A minibinder against a bacterial ribosomal subunit interface protein

The target is a bacterial ribosomal subunit interface protein. The site considered here is made of helical surfaces and their neighbouring loops, where nonpolar side chains lie among acidic and basic ones. The binder is an 88-residue protein with three helices.

Target sequence: MQIPLQITIRGAAHSEELETHIRNKARKLDEFFEHITSCRVVVEIPHKHQHQGKMYNVRIDIGVPGHEIVVNRDMNEDVYVALRDAFDAAKRQLEDYVRKFRGDVKTHEPKQRGEGAGLRAG

Starting binder sequence: MIPEEIAGILNQRYLDAMVRLENTADKTKSPDLKRQALALMERLHLFVKDRRREFNRTDDEKEKRRIASLVEKYLDRAERIIARFEAQ

In silico complex, binder last:
């Protein structure tokens, strides 16, 4: 791991497989953008999950020059999906940051009508 | 063991299987093996998603155990395939 990575797992979600998975996802982000300064991932299971089964909350904080990217995904029944969705969202925000970081300040305005058509996951 | 404890164990097996498949897809130099690993991930995810919904919507303990058994049999087969992928 070439970046500082903090993993916090609360409740019954902890496993070595989960930690390894998180490290692999963070490594891929580090390979995508070499100026990431830190990454923190928090996974927890709220104690009360009566009618919905087990639900997972995932938060990712990514440090970049002059900014912090924060992603939350709450109430997901599948921890693999919750992590995938959270890291995908983090990558999309990182891609947006990288475009601004490169100074792509232009006067034209891309049309983003429709659901999510102008926001593309990589 | 109550059905919820069985589901917890199966959920851990599901997570392990998905991680092993992702690692296979990421590390292999074979385009065919990568495609097979990704295809199995998609099928496993969708199968488990449907069974989890059915499990959570019923209060009937027999039905919960039936659903868990379906998931267990699917994971048994998936894990054998994953082991073959890992052996190259």
């Amino acid at each position: 791991m070439q970046i500082p990575l903090q993993i916090t797992i609360r409740g019954a979600a902890h496993s070595e497989e989960l930690e390894t998975h998180i490290r692999n996802k963070a490594r891929k982000l580090d390979e995508f953008f070499e100026h990431i300064t830190s990454c923190r991932v928090v996974v927890e299971i709220p104690h009360k999950h009566q009618h919905q089964g087990k639900m997972y909350n995932v938060r990712i904080d990514i440090g970049v020059p002059g900014h912090e990217i924060v992603v939350n995904r709450d109430m997901n029944e599948d921890v693999y999906v919750a992590l995938r969705d959270a890291f995908d969202a983090a990558k999309r925000q990182l891609e947006d940051y990288v475009r601004k970081f490169r100074g792509d300040v232009k006067t034209h305005e891309p049309k983003q009508r429709g659901e999510g058509a102008g926001l593309r996951a990589g | 063991m109550i059905p919820e404890e069985i589901a917890g164990i199966l959920n851990q097996r599901y997570l392990d299987a998905m991680v092993r498949l992702e690692n296979t897809a990421d590390k292999t130099k074979s385009p065919d093996l990568k495609r097979q690993a990704l295809a199995l991930m998609e099928r496993l995810h969708l199968f488990v998603k449907d069974r989890r919904r059915e499990f959570n919507r019923t209060d009937d303990e027999k039905e919960k155990r039936r659903i868990a058994s379906l998931v267990e049999k699917y994971l048994d087969r998936a894990e054998r395939i994953i082991a073959r992928f890992e052996a190259q």

All structures and binding outcomes described here are computed predictions, and none has been measured in an experiment.

In the starting complex, the binder's first helix lays L15 against target L18, V79 and Y80, and M18 against target Y80. On the same helix, Y14 hydrogen-bonds to target D78, while E22 and D26 form salt bridges with target lysines. The second helix brings M41 to target Y80, R52 to target E77 and D78, and N56 to target Q52. Each mutant is made from the best design so far, called the baseline, and is compared with it.

For M18I with R52H, the predicted verdict on binding is strongly unfavorable. The mutant cannot be placed on the target with confidence, so only the old contacts offer clues. Isoleucine is branched and less flexible than the methionine lying against target Y80, and histidine lacks arginine's reach toward target E77 and D78. Either swap could be responsible, and neither is kept.

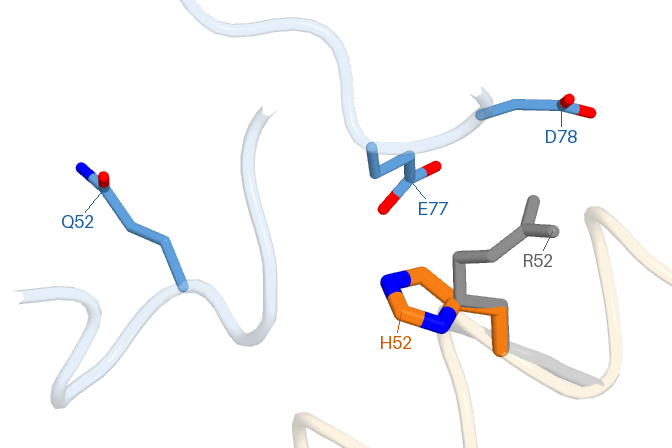
R52H is overlaid on the baseline pose near target Q52, E77 and D78, with the old side chain gray, the new one orange and target residues blue. Here and below, any dashes link polar atoms that lie close in one sampled model; the text follows the consensus of the predictions, so the two can differ.

Given R52A and E63A, the model expects much weaker binding, and it finds no reliable arrangement for the complex. Binder E63, on the third helix, has no lasting contact with the target, whereas R52 lies against an acidic loop. Removing that long, positive side chain is the likelier cause, although the pair does not isolate it.

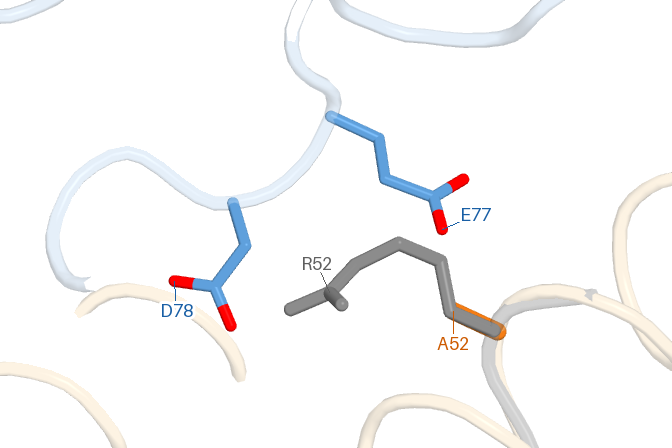
R52A is overlaid on the baseline pose beside target E77 and D78.

The model estimates that R52A together with N56F greatly diminishes binding, again leaving the placement uncertain. These positions sit a turn apart on the binder's second helix. A phenyl ring in place of the polar amide beside target Q52 does not appear to make up for the missing arginine, and it may carry a cost of its own.

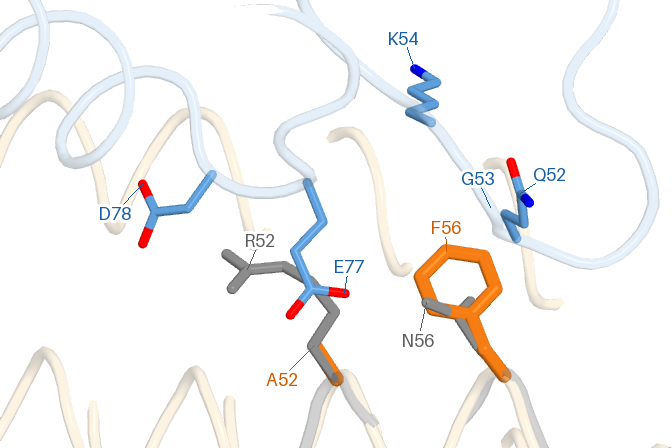
N56F and R52A are overlaid on the baseline pose with target Q52, G53, K54, E77 and D78.

The single swap L15F is classed as strongly affinity-enhancing in the prediction. Leucine at this first-helix position touches target L18, V79 and Y80. Phenylalanine keeps those partners and extends to target E17, H21 and L83, which suggests that the broad ring fills a largely nonpolar patch more completely.

The binder also shifts on the target. Its V19 now reaches target Y80, its D16 moves clear of the like charge on target E17, and its N23 gives up a hydrogen bond to target N24. Some of the gain may come from this adjustment. The L15F mutant becomes the baseline.

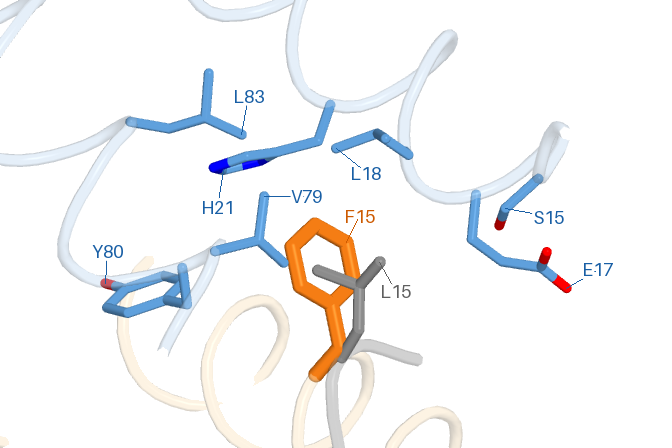
L15F is shown among target E17, L18, H21, V79, Y80 and L83.

With Q12H and M18R, both on the first helix, predicted binding deteriorates sharply against the baseline. No dependable complex emerges. Binder Q12 only grazes target S15, so suspicion falls mainly on M18R, which puts a charge where a nonpolar side chain meets target Y80.

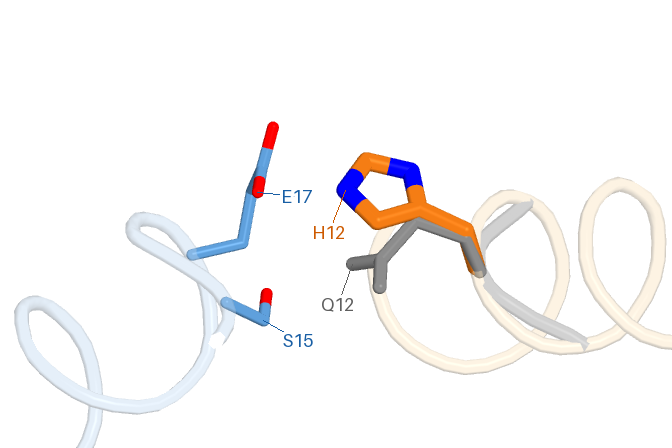
Q12H is overlaid on the baseline pose near target S15 and E17.

For R52G alone, the computed verdict is strongly unfavorable, and the binder's position becomes uncertain. In this baseline the arginine rests against target E77. Glycine removes both that contact and a positive charge near the acidic loop, and it may also loosen the second helix. Here the loss can be assigned to binder position 52, though these effects cannot be separated.

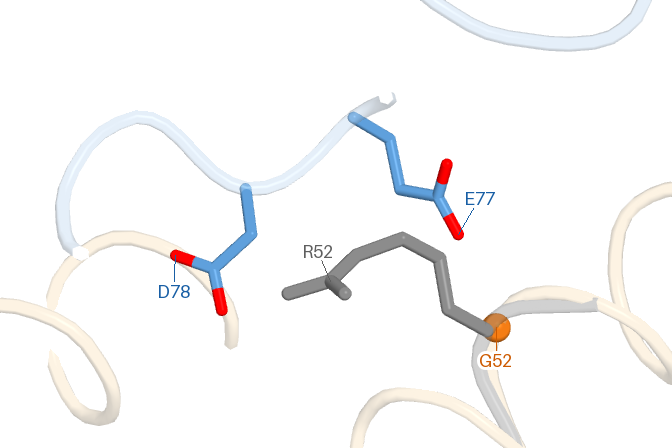
R52G is shown beside target E77 and D78.

Given Y14R and F15H, binding is expected to fall steeply. The model offers no trustworthy pose. Arginine replaces a tyrosine that both leans on target D78 and hydrogen-bonds to it, while histidine offers a smaller, more polar ring to the patch around target L18 and V79. Both changes plausibly disturb the seating of the first helix.

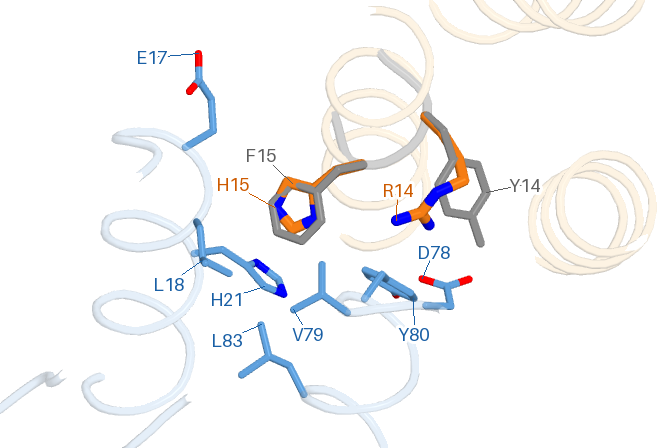
F15H and Y14R are overlaid on the baseline pose among target L18, H21, D78, V79 and Y80.

By the model's estimate, F15Q with D59V weakens binding greatly and leaves no well-defined complex. Binder D59 lies in a loop without a persistent target partner. F15Q is the more probable cause, since glutamine lacks the flat nonpolar face of phenylalanine and its amide is costly to bury without hydrogen-bond partners.

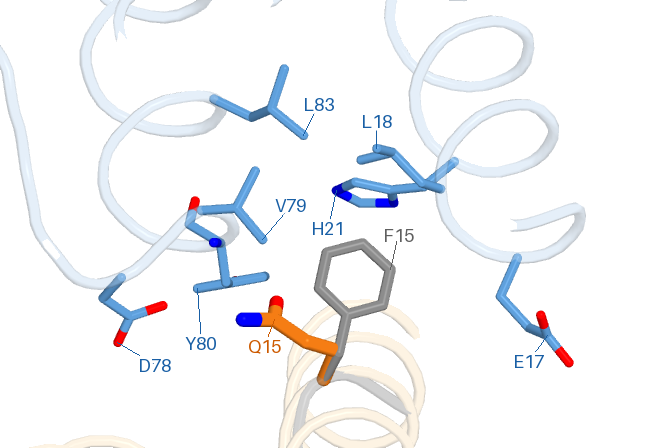
F15Q is overlaid on the baseline pose among target L18, H21, V79, Y80 and L83.

The mutant carrying M18Q and E22I is predicted to be strongly affinity-reducing. Its contacts cannot be read reliably, but both original residues engage target Y80: M18 by packing, and E22 by a hydrogen bond alongside its salt bridge to target K25. The swaps make the nonpolar partner polar and the charged partner nonpolar, so each may be mismatched to its surroundings.

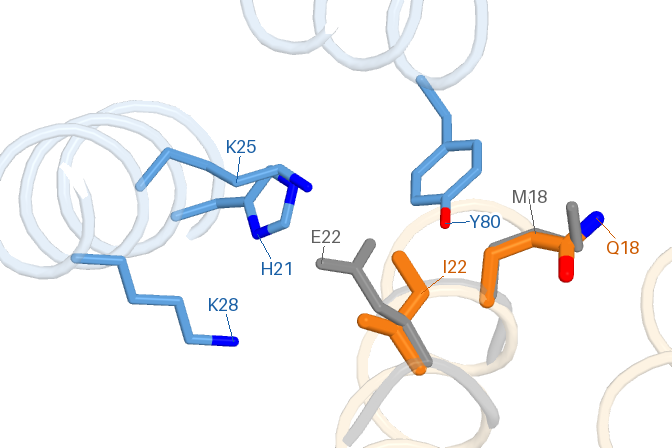
E22I and M18Q are overlaid on the baseline pose with target H21, K25, K28 and Y80.

With Y14K, modelled binding declines relative to the baseline. Lysine forms a salt bridge with target D78, replacing the tyrosine's hydrogen bond and packing against that residue. Elsewhere, binder F15 loses touch with target L83, and binder H45 loses a hydrogen bond to target D78. The ring seems to support a local fit that a flexible lysine does not, so a new charge pair need not repay the contacts it displaces. Tyrosine stays.

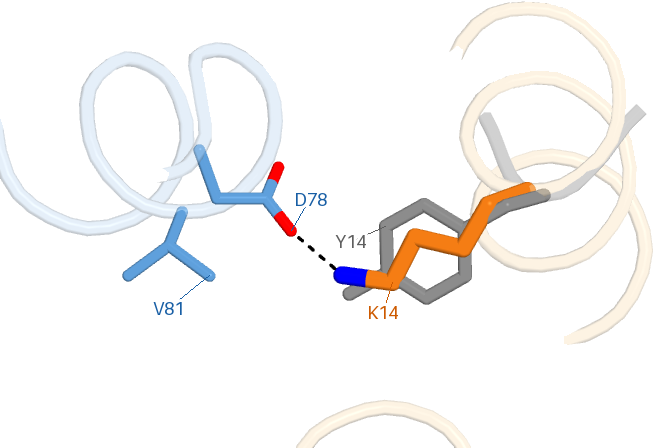
Y14K is shown with target D78 and V81.

For M18F, the predicted verdict is strongly unfavorable, with no convincing placement of the binder. An aromatic ring might seem a natural partner for target Y80, but methionine can bend to fit spaces that a rigid ring cannot. Shape probably matters at binder position 18 as well as nonpolar character, a reading consistent with the mutants containing isoleucine, arginine and glutamine there.

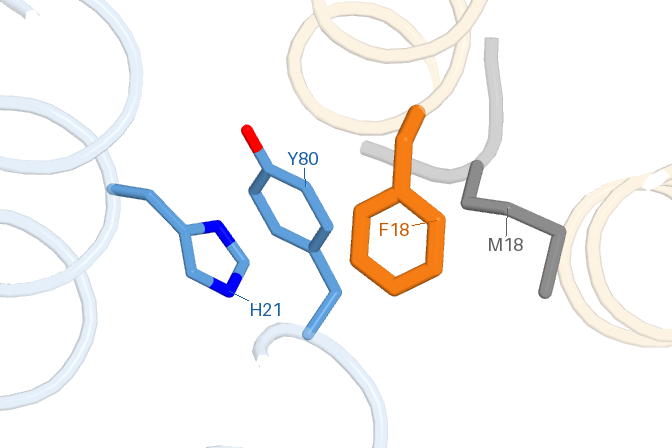
M18F is shown beside target H21 and Y80.

Given D16N and F85L, the model expects improved binding. Neither binder position, on the first and third helices respectively, holds a regular target contact before or after, so the contacts do not explain the gain. D16N removes a negative charge, but its close approach to target E17 is already gone in the baseline. Neither swap can take the credit alone, and both join L15F in the new baseline.

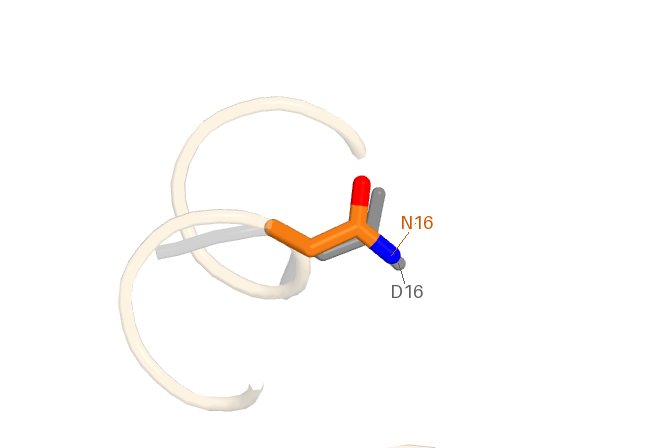
D16N is shown with no target residue near enough to be drawn.

The model estimates that K49D with R52L diminishes binding severely. On the second helix, leucine only brushes target E77, against which arginine rests fully. Binder position 49 has no consistent partner as either lysine or aspartate. Together the swaps remove two positive charges and add a negative one, which probably suits the target's acidic loop poorly.

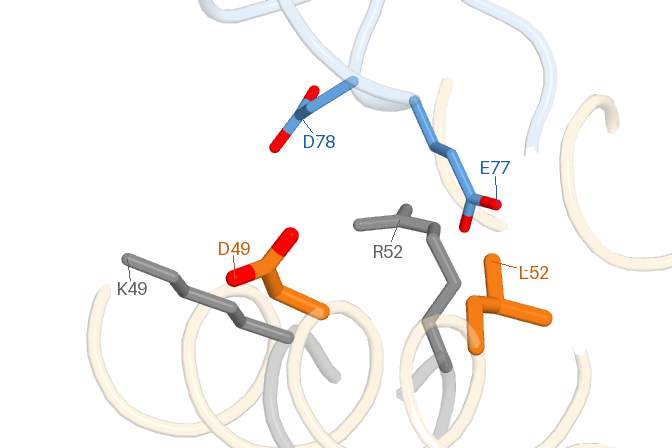
R52L and K49D are shown with target E77 and D78.

N56S is classed as roughly affinity-neutral in the prediction. The binder's asparagine makes only glancing contact with target Q52 and G53, and the shorter serine loses even that, while binder R52 gains a salt bridge to target D78. These changes may be minor or may offset each other. The baseline keeps N56.

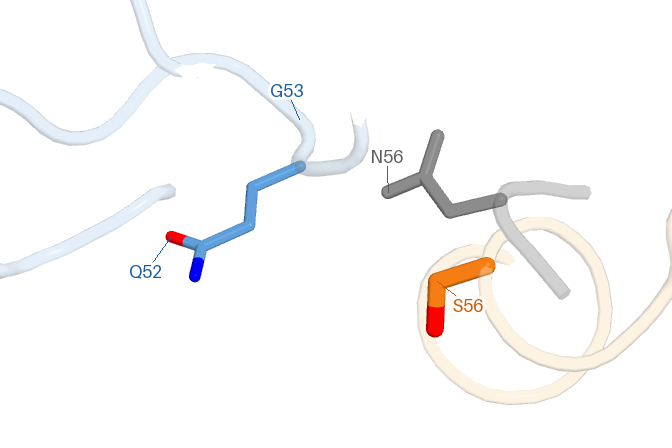
N56S is shown near target Q52 and G53.

With E22A and N56S together, computed binding drops far below the baseline, and the complex is no longer well defined. Because N56S alone changes little on this same baseline, the comparison points to E22A. Alanine can supply neither the salt bridge to target K25 nor the hydrogen bond to target Y80, and their loss is the likely reason.

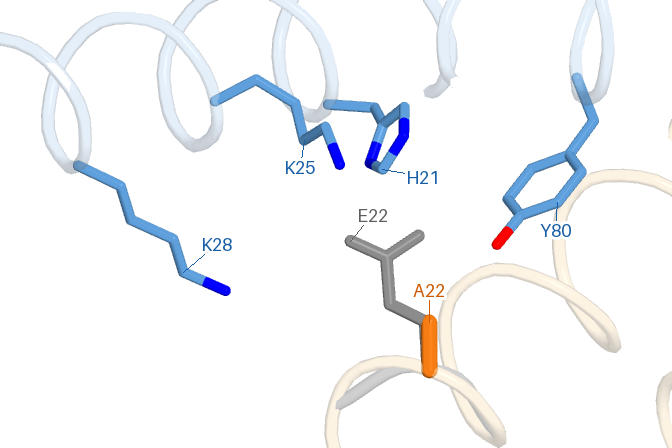
E22A is overlaid on the baseline pose with target H21, K25, K28 and Y80.

For G8E with K49R, the predicted verdict is favorable. On the first helix, glutamate forms a salt bridge with target K54 from a position where glycine has no stable contact. On the second, arginine just reaches target E77, which the lysine does not steadily touch. Binder R53 also gains a salt bridge to target E77, and binder N56 settles against target Q52 and hydrogen-bonds to its backbone.

Better charge pairing with the target's loops may explain the gain, and replacing glycine may also steady the helix. The contributions of the two swaps are not separated, and both enter the baseline.

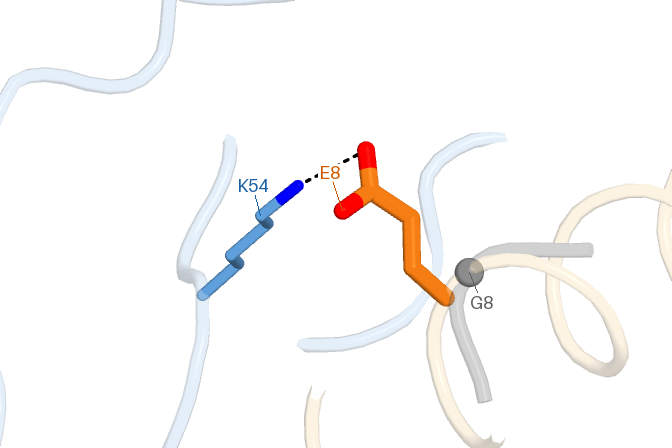
G8E is shown with target K54.

Given F15L, which restores the starting residue, the model expects much weaker binding. Leucine still touches target L18, V79 and Y80 but no longer reaches target E17 or H21. Binder V19 loses its contact with target Y80, and a hydrogen bond gained between binder N11 and target Y56 does not compensate. The ring's wider coverage appears to matter even with the other retained swaps present, and F15 stays.

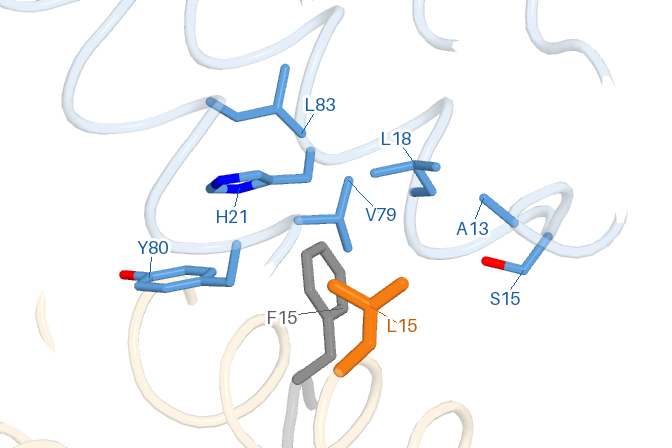
F15L is shown among target L18, H21, V79, Y80 and L83.

By the model's estimate, V19F with E22K reduces binding greatly, and no pose can be trusted. Lysine puts a positive charge where the binder's glutamate pairs with target K25, which would turn attraction into repulsion. Phenylalanine may also crowd target H21 and Y80, against which the compact valine fits. The blame cannot be divided between them.

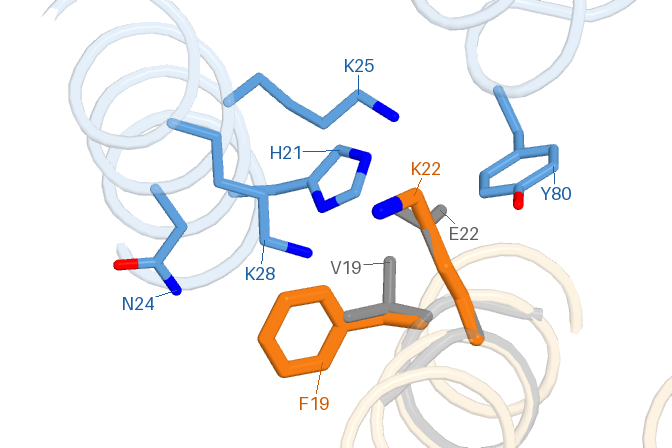
E22K and V19F are overlaid on the baseline pose with target H21, N24, K25, K28 and Y80.

The mutant with E22D and D26N is predicted to be strongly affinity-reducing. Aspartate at binder position 22 keeps the hydrogen bond to target Y80 but, being one carbon shorter, loses the salt bridge to target K25. Neutral asparagine at position 26 loses the bridge to target K28. Two conservative swaps thus detach the first helix from both lysines, which probably accounts for the result, and neither is kept.

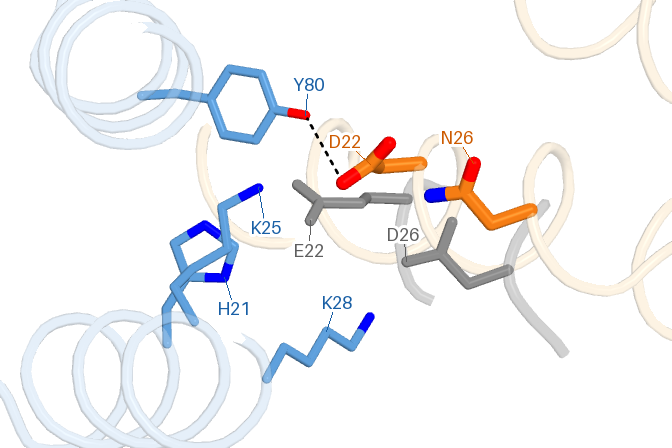
E22D and D26N are shown with target H21, K25, K28 and Y80.

The best design overall carries G8E, L15F, D16N, K49R and F85L. It is predicted to bind far better than the starting design, and its interface is modelled with confidence.

Final binder sequence: MIPEEIAEILNQRYFNAMVRLENTADKTKSPDLKRQALALMERLHLFVRDRRREFNRTDDEKEKRRIASLVEKYLDRAERIIARLEAQ

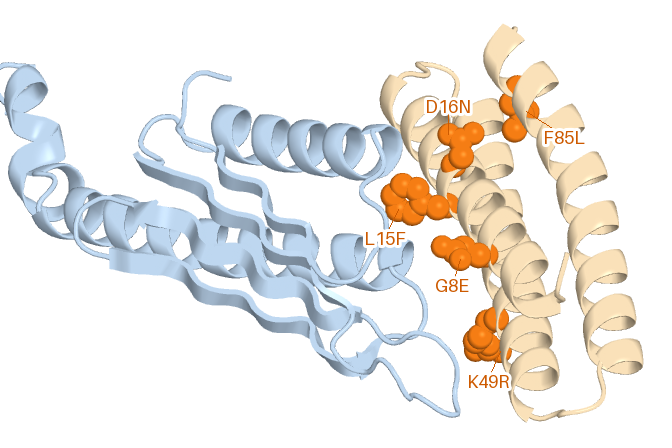
The whole final complex is shown with the target pale blue, the binder pale orange and the side chains that differ from the start as orange spheres.

The predictions favor a closely fitted nonpolar centre around target Y80. Binder position 15 does best with phenylalanine, which spans target E17, L18, H21, V79 and Y80. Binder M18, V19 and M41 complete the packing on target Y80, although V19 is never changed alone and M41 is untested. At binder position 14, tyrosine is preferred to lysine as the partner of target D78, which also hydrogen-bonds to binder H45.

Around that centre, they favor complementary charges with enough reach. These are glutamate at binder position 22 for target K25 and Y80, and arginine at 52 beside target E77. With less direct support, they also include acidic residues at binder positions 8 and 26 for target K54 and K28, and arginine at 53 for target E77. The predictions argue against a smaller or polar residue at binder position 15, a rigid ring or probably a polar group at 18, shortening or removing the acid at 22, and giving up the long, positive side chain at 52.